# Editing a minibinder against a Streptomyces tetratricopeptide repeat protein

Our target is a tetratricopeptide repeat protein from Streptomyces.

Target sequence: MAPPLAHSASAGLARQIDALVAEFPAAAAEVSVADLLDDIGMLNHYLQYIAEHMQERFANPDDVGLVERTTLCETAEAAGQIAQAQHHLTTALTYMTSGFRKELMLHSHPHLADDPGLALTIATEKYGEAADRLRKASHWLDSTARTGQRPSTAPPRPRSSPAASTLPARR

Starting binder: SLEDIIKEVRDYIVKEVGSEALIAAFDAGSKKVKNLNDLYFNLHQAAKKALPVSDPEKKEEVRKLLFSVRAKI

In silico complex, binder last:
Amino acid sequence: MAPPLAHSASAGLARQIDALVAEFPAAAAEVSVADLLDDIGMLNHYLQYIAEHMQERFANPDDVGLVERTTLCETAEAAGQIAQAQHHLTTALTYMTSGFRKELMLHSHPHLADDPGLALTIATEKYGEAADRLRKASHWLDSTARTGQRPSTAPPRPRSSPAASTLPARR
Amino acid sequence: SLEDIIKEVRDYIVKEVGSEALIAAFDAGSKKVKNLNDLYFNLHQAAKKALPVSDPEKKEEVRKLLFSVRAKI
């Protein structure tokens, strides 16, 4: 059984993330709340997808060797970067919707309620920060793909040898 | 099967959404679909490319379809 995030699946995710980033707005005029919500939703989908894959692997602990533990670590790093990107986009959302909470405007962004162009500029900056995080996630997913492709130097998978549990220096 | 689910999604687009541009964009991306996550991404990208912002009814139908695909994952 190949795991859902084996080398080809991880590389596929990396390419999808790169494509998403390439379509992020680069200017304030391109930013919209509808697109921002769609982008947040897509990142949420990726976080759920990764978490479900990792949960499936931890349900089968006898199969989790050194190479697979390394790929799970790298996948967790990618998920962490996606979560930080989602945080940046939700921060952009709070700026773009700040005028909707008029009773609370004095606590957060009173001058932004009078300048929607500033909110769009801030949201563009948050998209840039999210893009940086997503590029790191893509690099971690490519690293996962490379680690999963280690064929002849991987630790042997003996038929029930307890000696394979010795922690090799490759950790 | 994945091919069966792809066909169900396409049939829904033809019957309930009816956008020729969406069908074409979905079909073009379906060649690279190898799992349900790829299908989700393909549908999302096809709708973004093919459906204008001014068509909220069709966008809502695609949103329902995306939820359905996500539920199968």

Every structure and binding effect here is a computed prediction, not a measurement.

## Q to M at position 45, V to P at position 53

This variant likely binds far more tightly than the start. On binder helix 3, Q45 only grazes target E23, whereas M45 rests against target L20 and E23. In a binder loop, P53 adds contact with target S32. Either edit could be responsible, and both enter the working design.

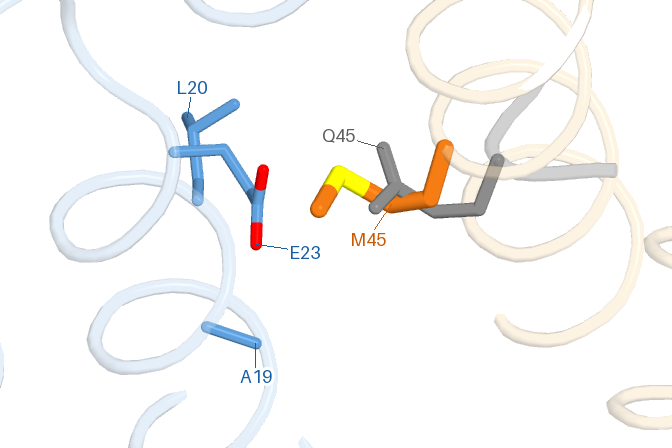
Q to M at position 45 near target A19, L20 and E23, with the old side chain gray, the new orange and the target blue. In every panel, a dashed line is a polar contact in that particular model; the text counts only contacts that most of the models share.

## H to F at position 44, M to Q at position 45

The predicted verdict is an impaired binder. Binder F44 keeps histidine's contacts with target D38 and M42 and adds L20, but binder Q45 only brushes target A19, L20 and E23. Losing methionine's packing may outweigh the new contact.

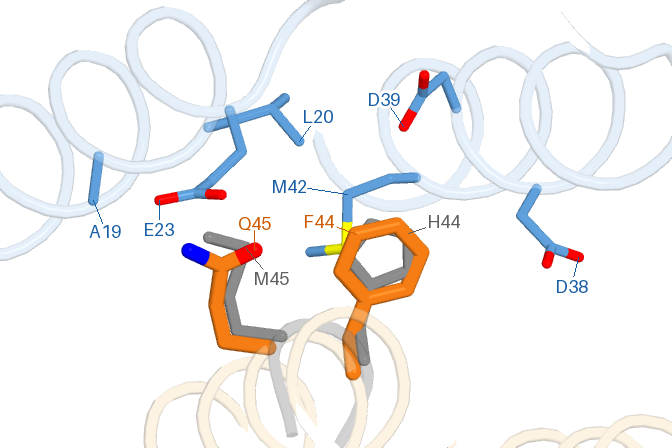
H to F at position 44 and M to Q at position 45, near target L20, E23 and M42.

## D to H at position 38

With histidine installed, we expect a far inferior binder. Binder D38, on helix 3, hydrogen-bonds to target Q16. The variant has no reliable placement, so blaming the loss of that bond is an inference.

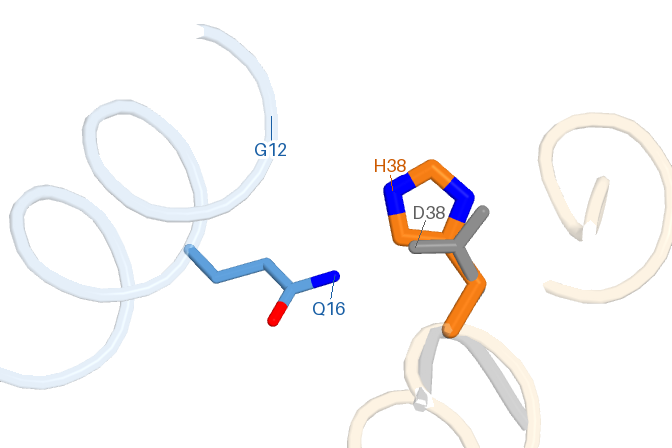
D to H at position 38, overlaid on the earlier pose near target G12 and Q16.

## Y to R at position 40, F to Y at position 41

Put simply, this pair is predicted to stick much less tightly. Both original helix 3 rings lie against target M42, with binder Y40 also meeting target H45 and binder F41 meeting target Q16. The variant's pose is uncertain, but added charge and polarity may suit this patch poorly.

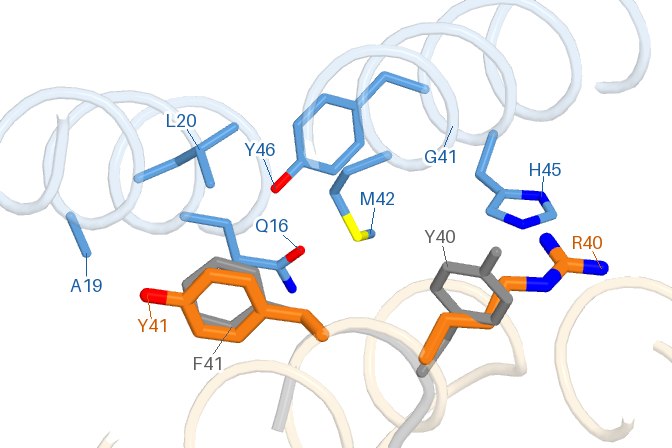
Y to R at position 40 and F to Y at position 41, near target Q16, M42 and H45.

## Y to N at position 40

The bottom line is poorer predicted binding. Binder N40 still touches target M42 but loses H45, probably for lack of the ring's reach. Binder R70 also lets go of target Q48 and E52.

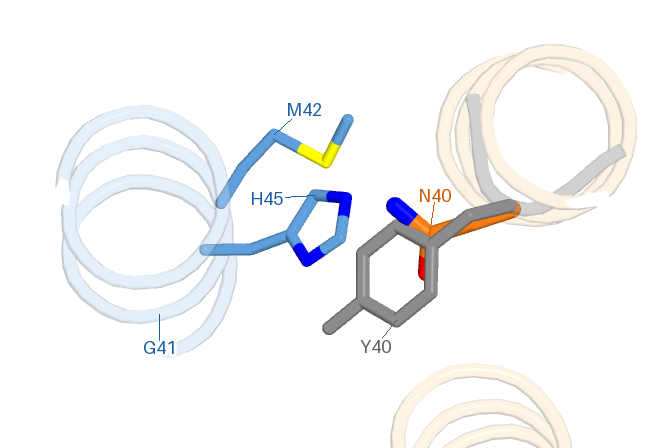
Y to N at position 40, near target M42 and H45.

## F to H at position 41, K to E at position 48

These edits are expected to weaken the complex greatly. On helix 3, binder K48 contacts target E23 and forms a salt bridge with target D39, so glutamate could be repelled. Histidine also makes the ring facing target M42 more polar. No trustworthy pose emerges to check either idea.

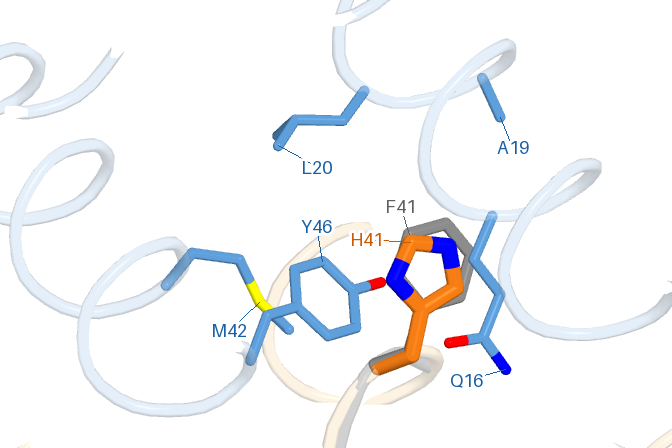
F to H at position 41, overlaid on the earlier pose near target Q16 and M42.

## H to F at position 44, M to R at position 45

This variant is likely far looser than the working design. Binder F44 retains target D38 and M42. Binder R45 forms a salt bridge with target E23 but abandons L20, while binder K48 loses target E23. The new charge pair apparently cannot replace that packing.

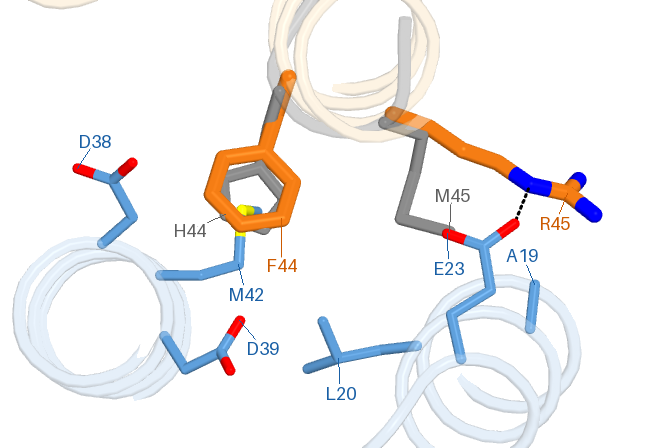
H to F at position 44 and M to R at position 45, near target L20, E23 and M42.

## R to S at position 70, I to V at position 73

The computed verdict is a roughly equivalent binder. On helix 4, binder R70 contacts target H45, Q48 and E52, whereas serine only hydrogen-bonds to H45. At the binder's tip, valine meets target Y49 as isoleucine does. New hydrogen bonds from binder Y40 and H44 may offset the losses. We keep the working design.

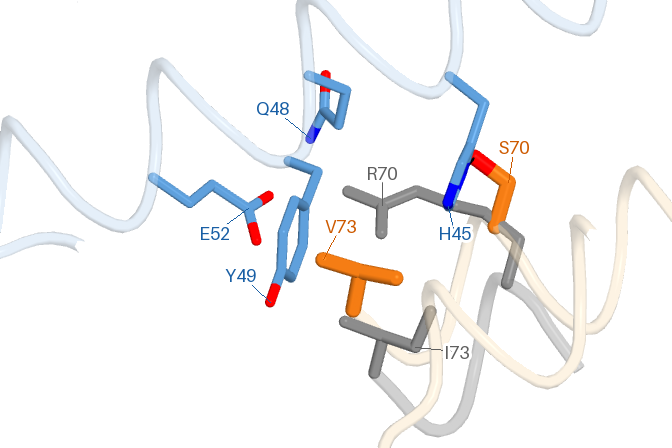
R to S at position 70 and I to V at position 73, near target H45, Q48, Y49 and E52.

## H to F at position 44

With this edit alone, we expect a superior binder. Binder F44 holds target D38 and M42 and reaches L20, while binder F41 and M45 gain target A19. Better nonpolar packing plausibly explains the result, which also points to position 45 as the trouble in both earlier pairings. F44 joins the working design.

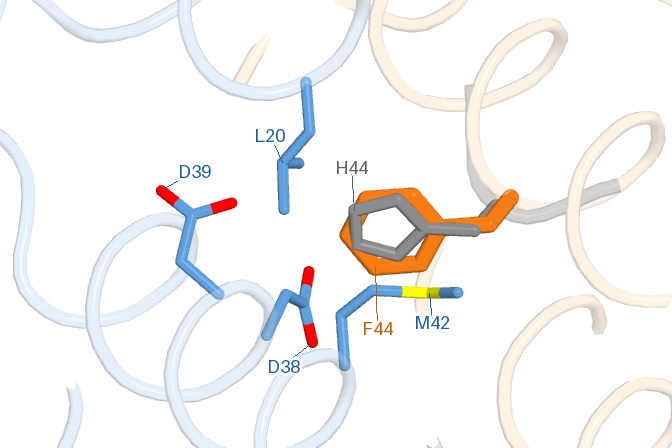
H to F at position 44, near target L20, D38 and M42.

## N to L at position 37, M to F at position 45

In short, the modelled binder sticks far less tightly. On helix 3, binder N37 hydrogen-bonds to target Q16 and H45, which leucine's side chain cannot do. Phenylalanine may also fit less easily than flexible methionine beside target L20. Without a dependable pose, both explanations stay tentative.

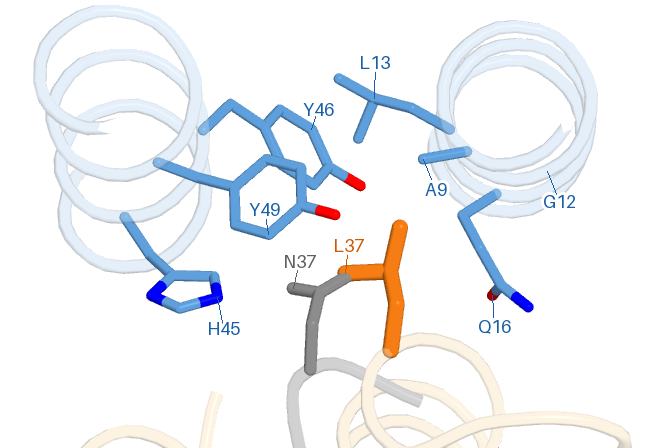
N to L at position 37, near target Q16, H45 and Y49.

## D to T at position 38

The upshot is poorer predicted binding. Binder T38 merely skims target Q16, where aspartate makes a hydrogen bond, and binder M45 loses target A19. Neutral, branched threonine seems a poorer partner for that glutamine.

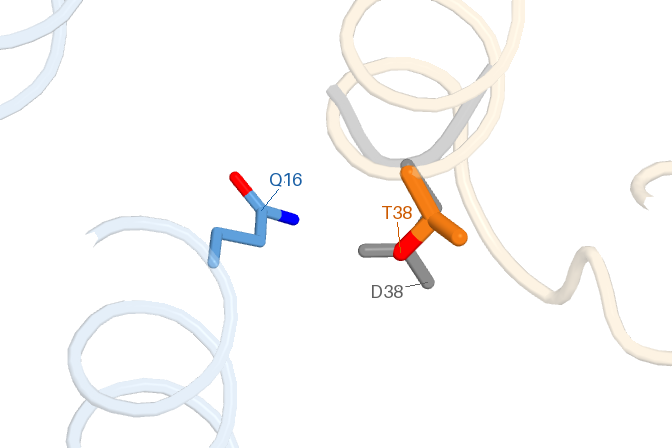
D to T at position 38, near target Q16.

## D to Y at position 38, K to Y at position 48

We expect these edits to weaken the complex sharply. They replace the binder's hydrogen-bond partner for target Q16 and its salt-bridge partner for target D39 with bulky, neutral rings. Either loss could matter, but the variant cannot be placed reliably.

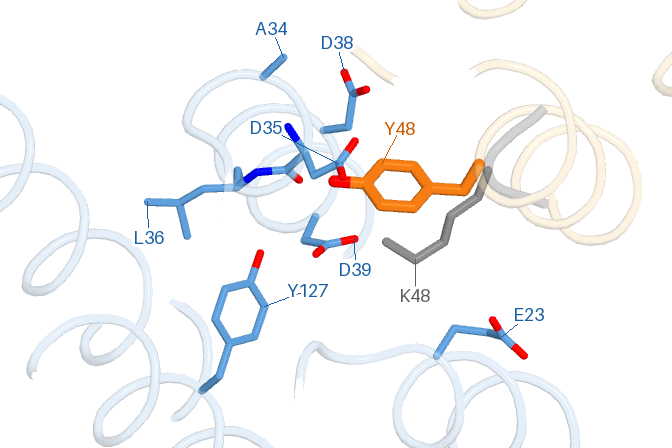
K to Y at position 48, overlaid on the earlier pose near target E23 and D39.

## N to G at position 37, K to Y at position 48

Binding is likely much looser than in the working design. Glycine has no side chain to offer target Q16 and H45, and tyrosine has no charge for target D39. The pose is again unresolved, so these causes are inferred.

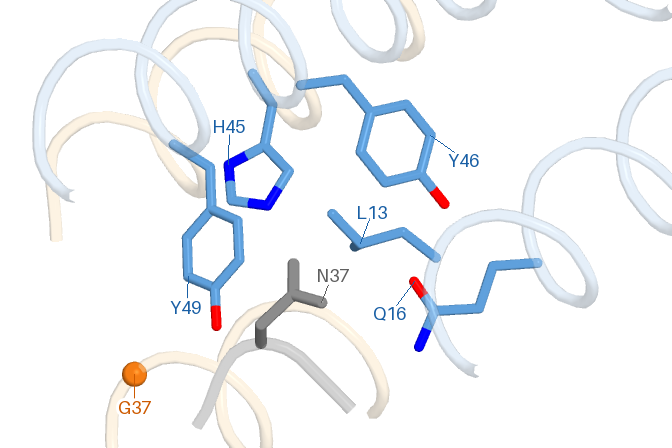
N to G at position 37, overlaid on the earlier pose near target Q16, H45 and Y49.

## M to H at position 45

Here the prediction is an impaired binder. Histidine loses target L20 and scarcely reaches A19 and E23, while binder I73 loses target Y49. Like glutamine and arginine, it seems unable to match methionine's nonpolar fit.

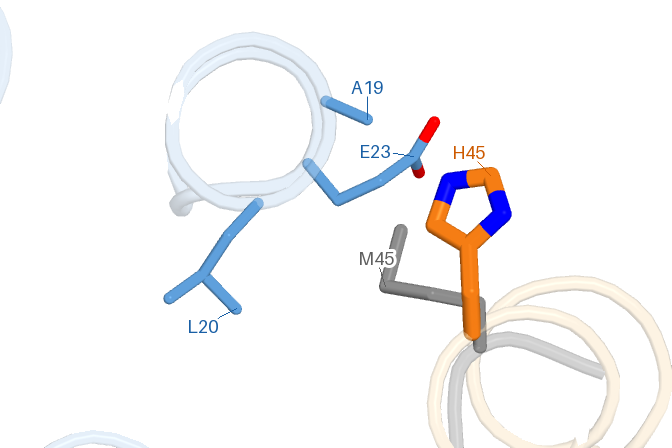
M to H at position 45, near target A19, L20 and E23.

## N to Y at position 37, F to T at position 41

With both installed, the binder is predicted to be far inferior. Binder Y37 gains a hydrogen bond to target E52 but loses the one to Q16. Binder T41 gains one to target H45 but loses packing on A19. The new bonds apparently cannot make up for the original amide and ring.

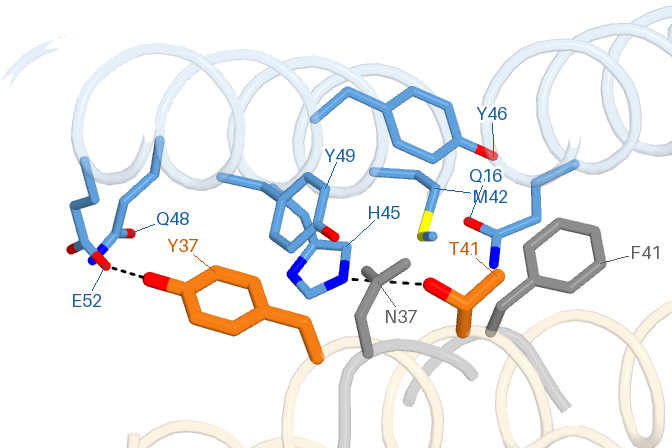
N to Y at position 37 and F to T at position 41, near target Q16, M42, H45 and E52.

## N to F at position 37, R to K at position 63

Simply put, we expect this variant to stick less tightly. Binder F37 touches target L13, Q16, H45, Y46 and Y49, yet lacks asparagine's hydrogen bonds. On helix 4, binder K63 preserves the salt bridge to target D38, making position 37 the likelier cause.

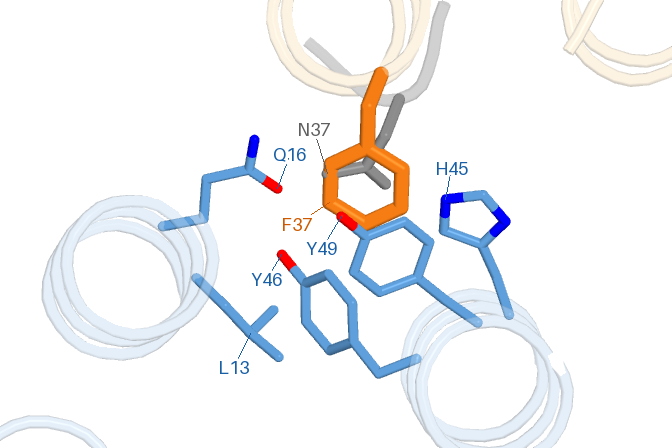
N to F at position 37, near target L13, Q16, H45, Y46 and Y49.

## P to S at position 56, K to R at position 59

The bottom line is improved predicted binding. On helix 4, binder K59 pairs with target D35, while arginine's broader charged group bridges target D35 and D38. Neither residue at binder position 56 makes lasting target contact, though an indirect contribution is possible. Both edits are carried forward.

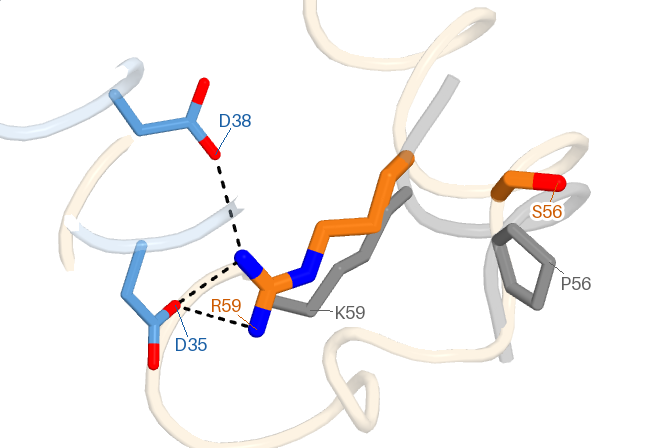
P to S at position 56 and K to R at position 59, with target D35 and D38.

## What this target wants from a binder

The best design overall carries F44, M45, P53, S56 and R59, and is predicted to bind far better than the start.

Final binder: SLEDIIKEVRDYIVKEVGSEALIAAFDAGSKKVKNLNDLYFNLFMAAKKALPPSDSEKREEVRKLLFSVRAKI

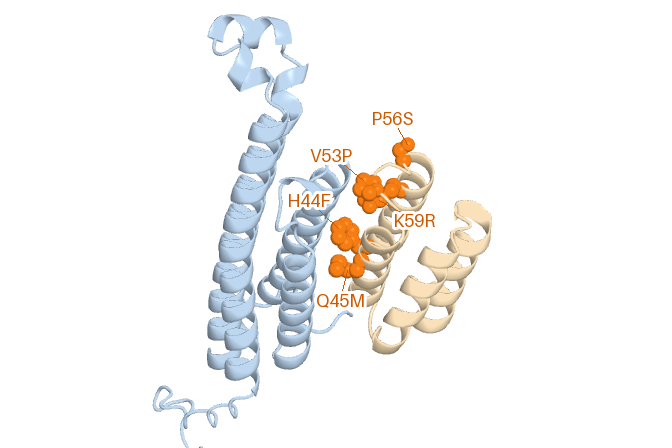
The final complex, with the target pale blue, the binder pale orange and side chains that differ from the start as orange spheres.

The predictions favor an interface built on binder helix 3. At one end, small polar N37 and D38 hydrogen-bond to target Q16, with N37 also engaging target H45. In the middle, the binder's aromatic Y40, F41 and F44 and flexible, nonpolar M45 cover the surface around target A19, L20 and M42.

They also favor positive side chains at binder positions 48, 59 and 63, facing target D35, D38 and D39, although none is edited alone. Binder P53 adds a loop contact with target S32, while binder positions 70 and 73 tolerate a joint change to smaller residues.

The edits to avoid, on these predictions, are polar replacements in the binder's packed middle, removal of the positive charge at position 48, and trading the hydrogen bonds at positions 37 and 38 for bulk, even when the larger side chain touches more of the target.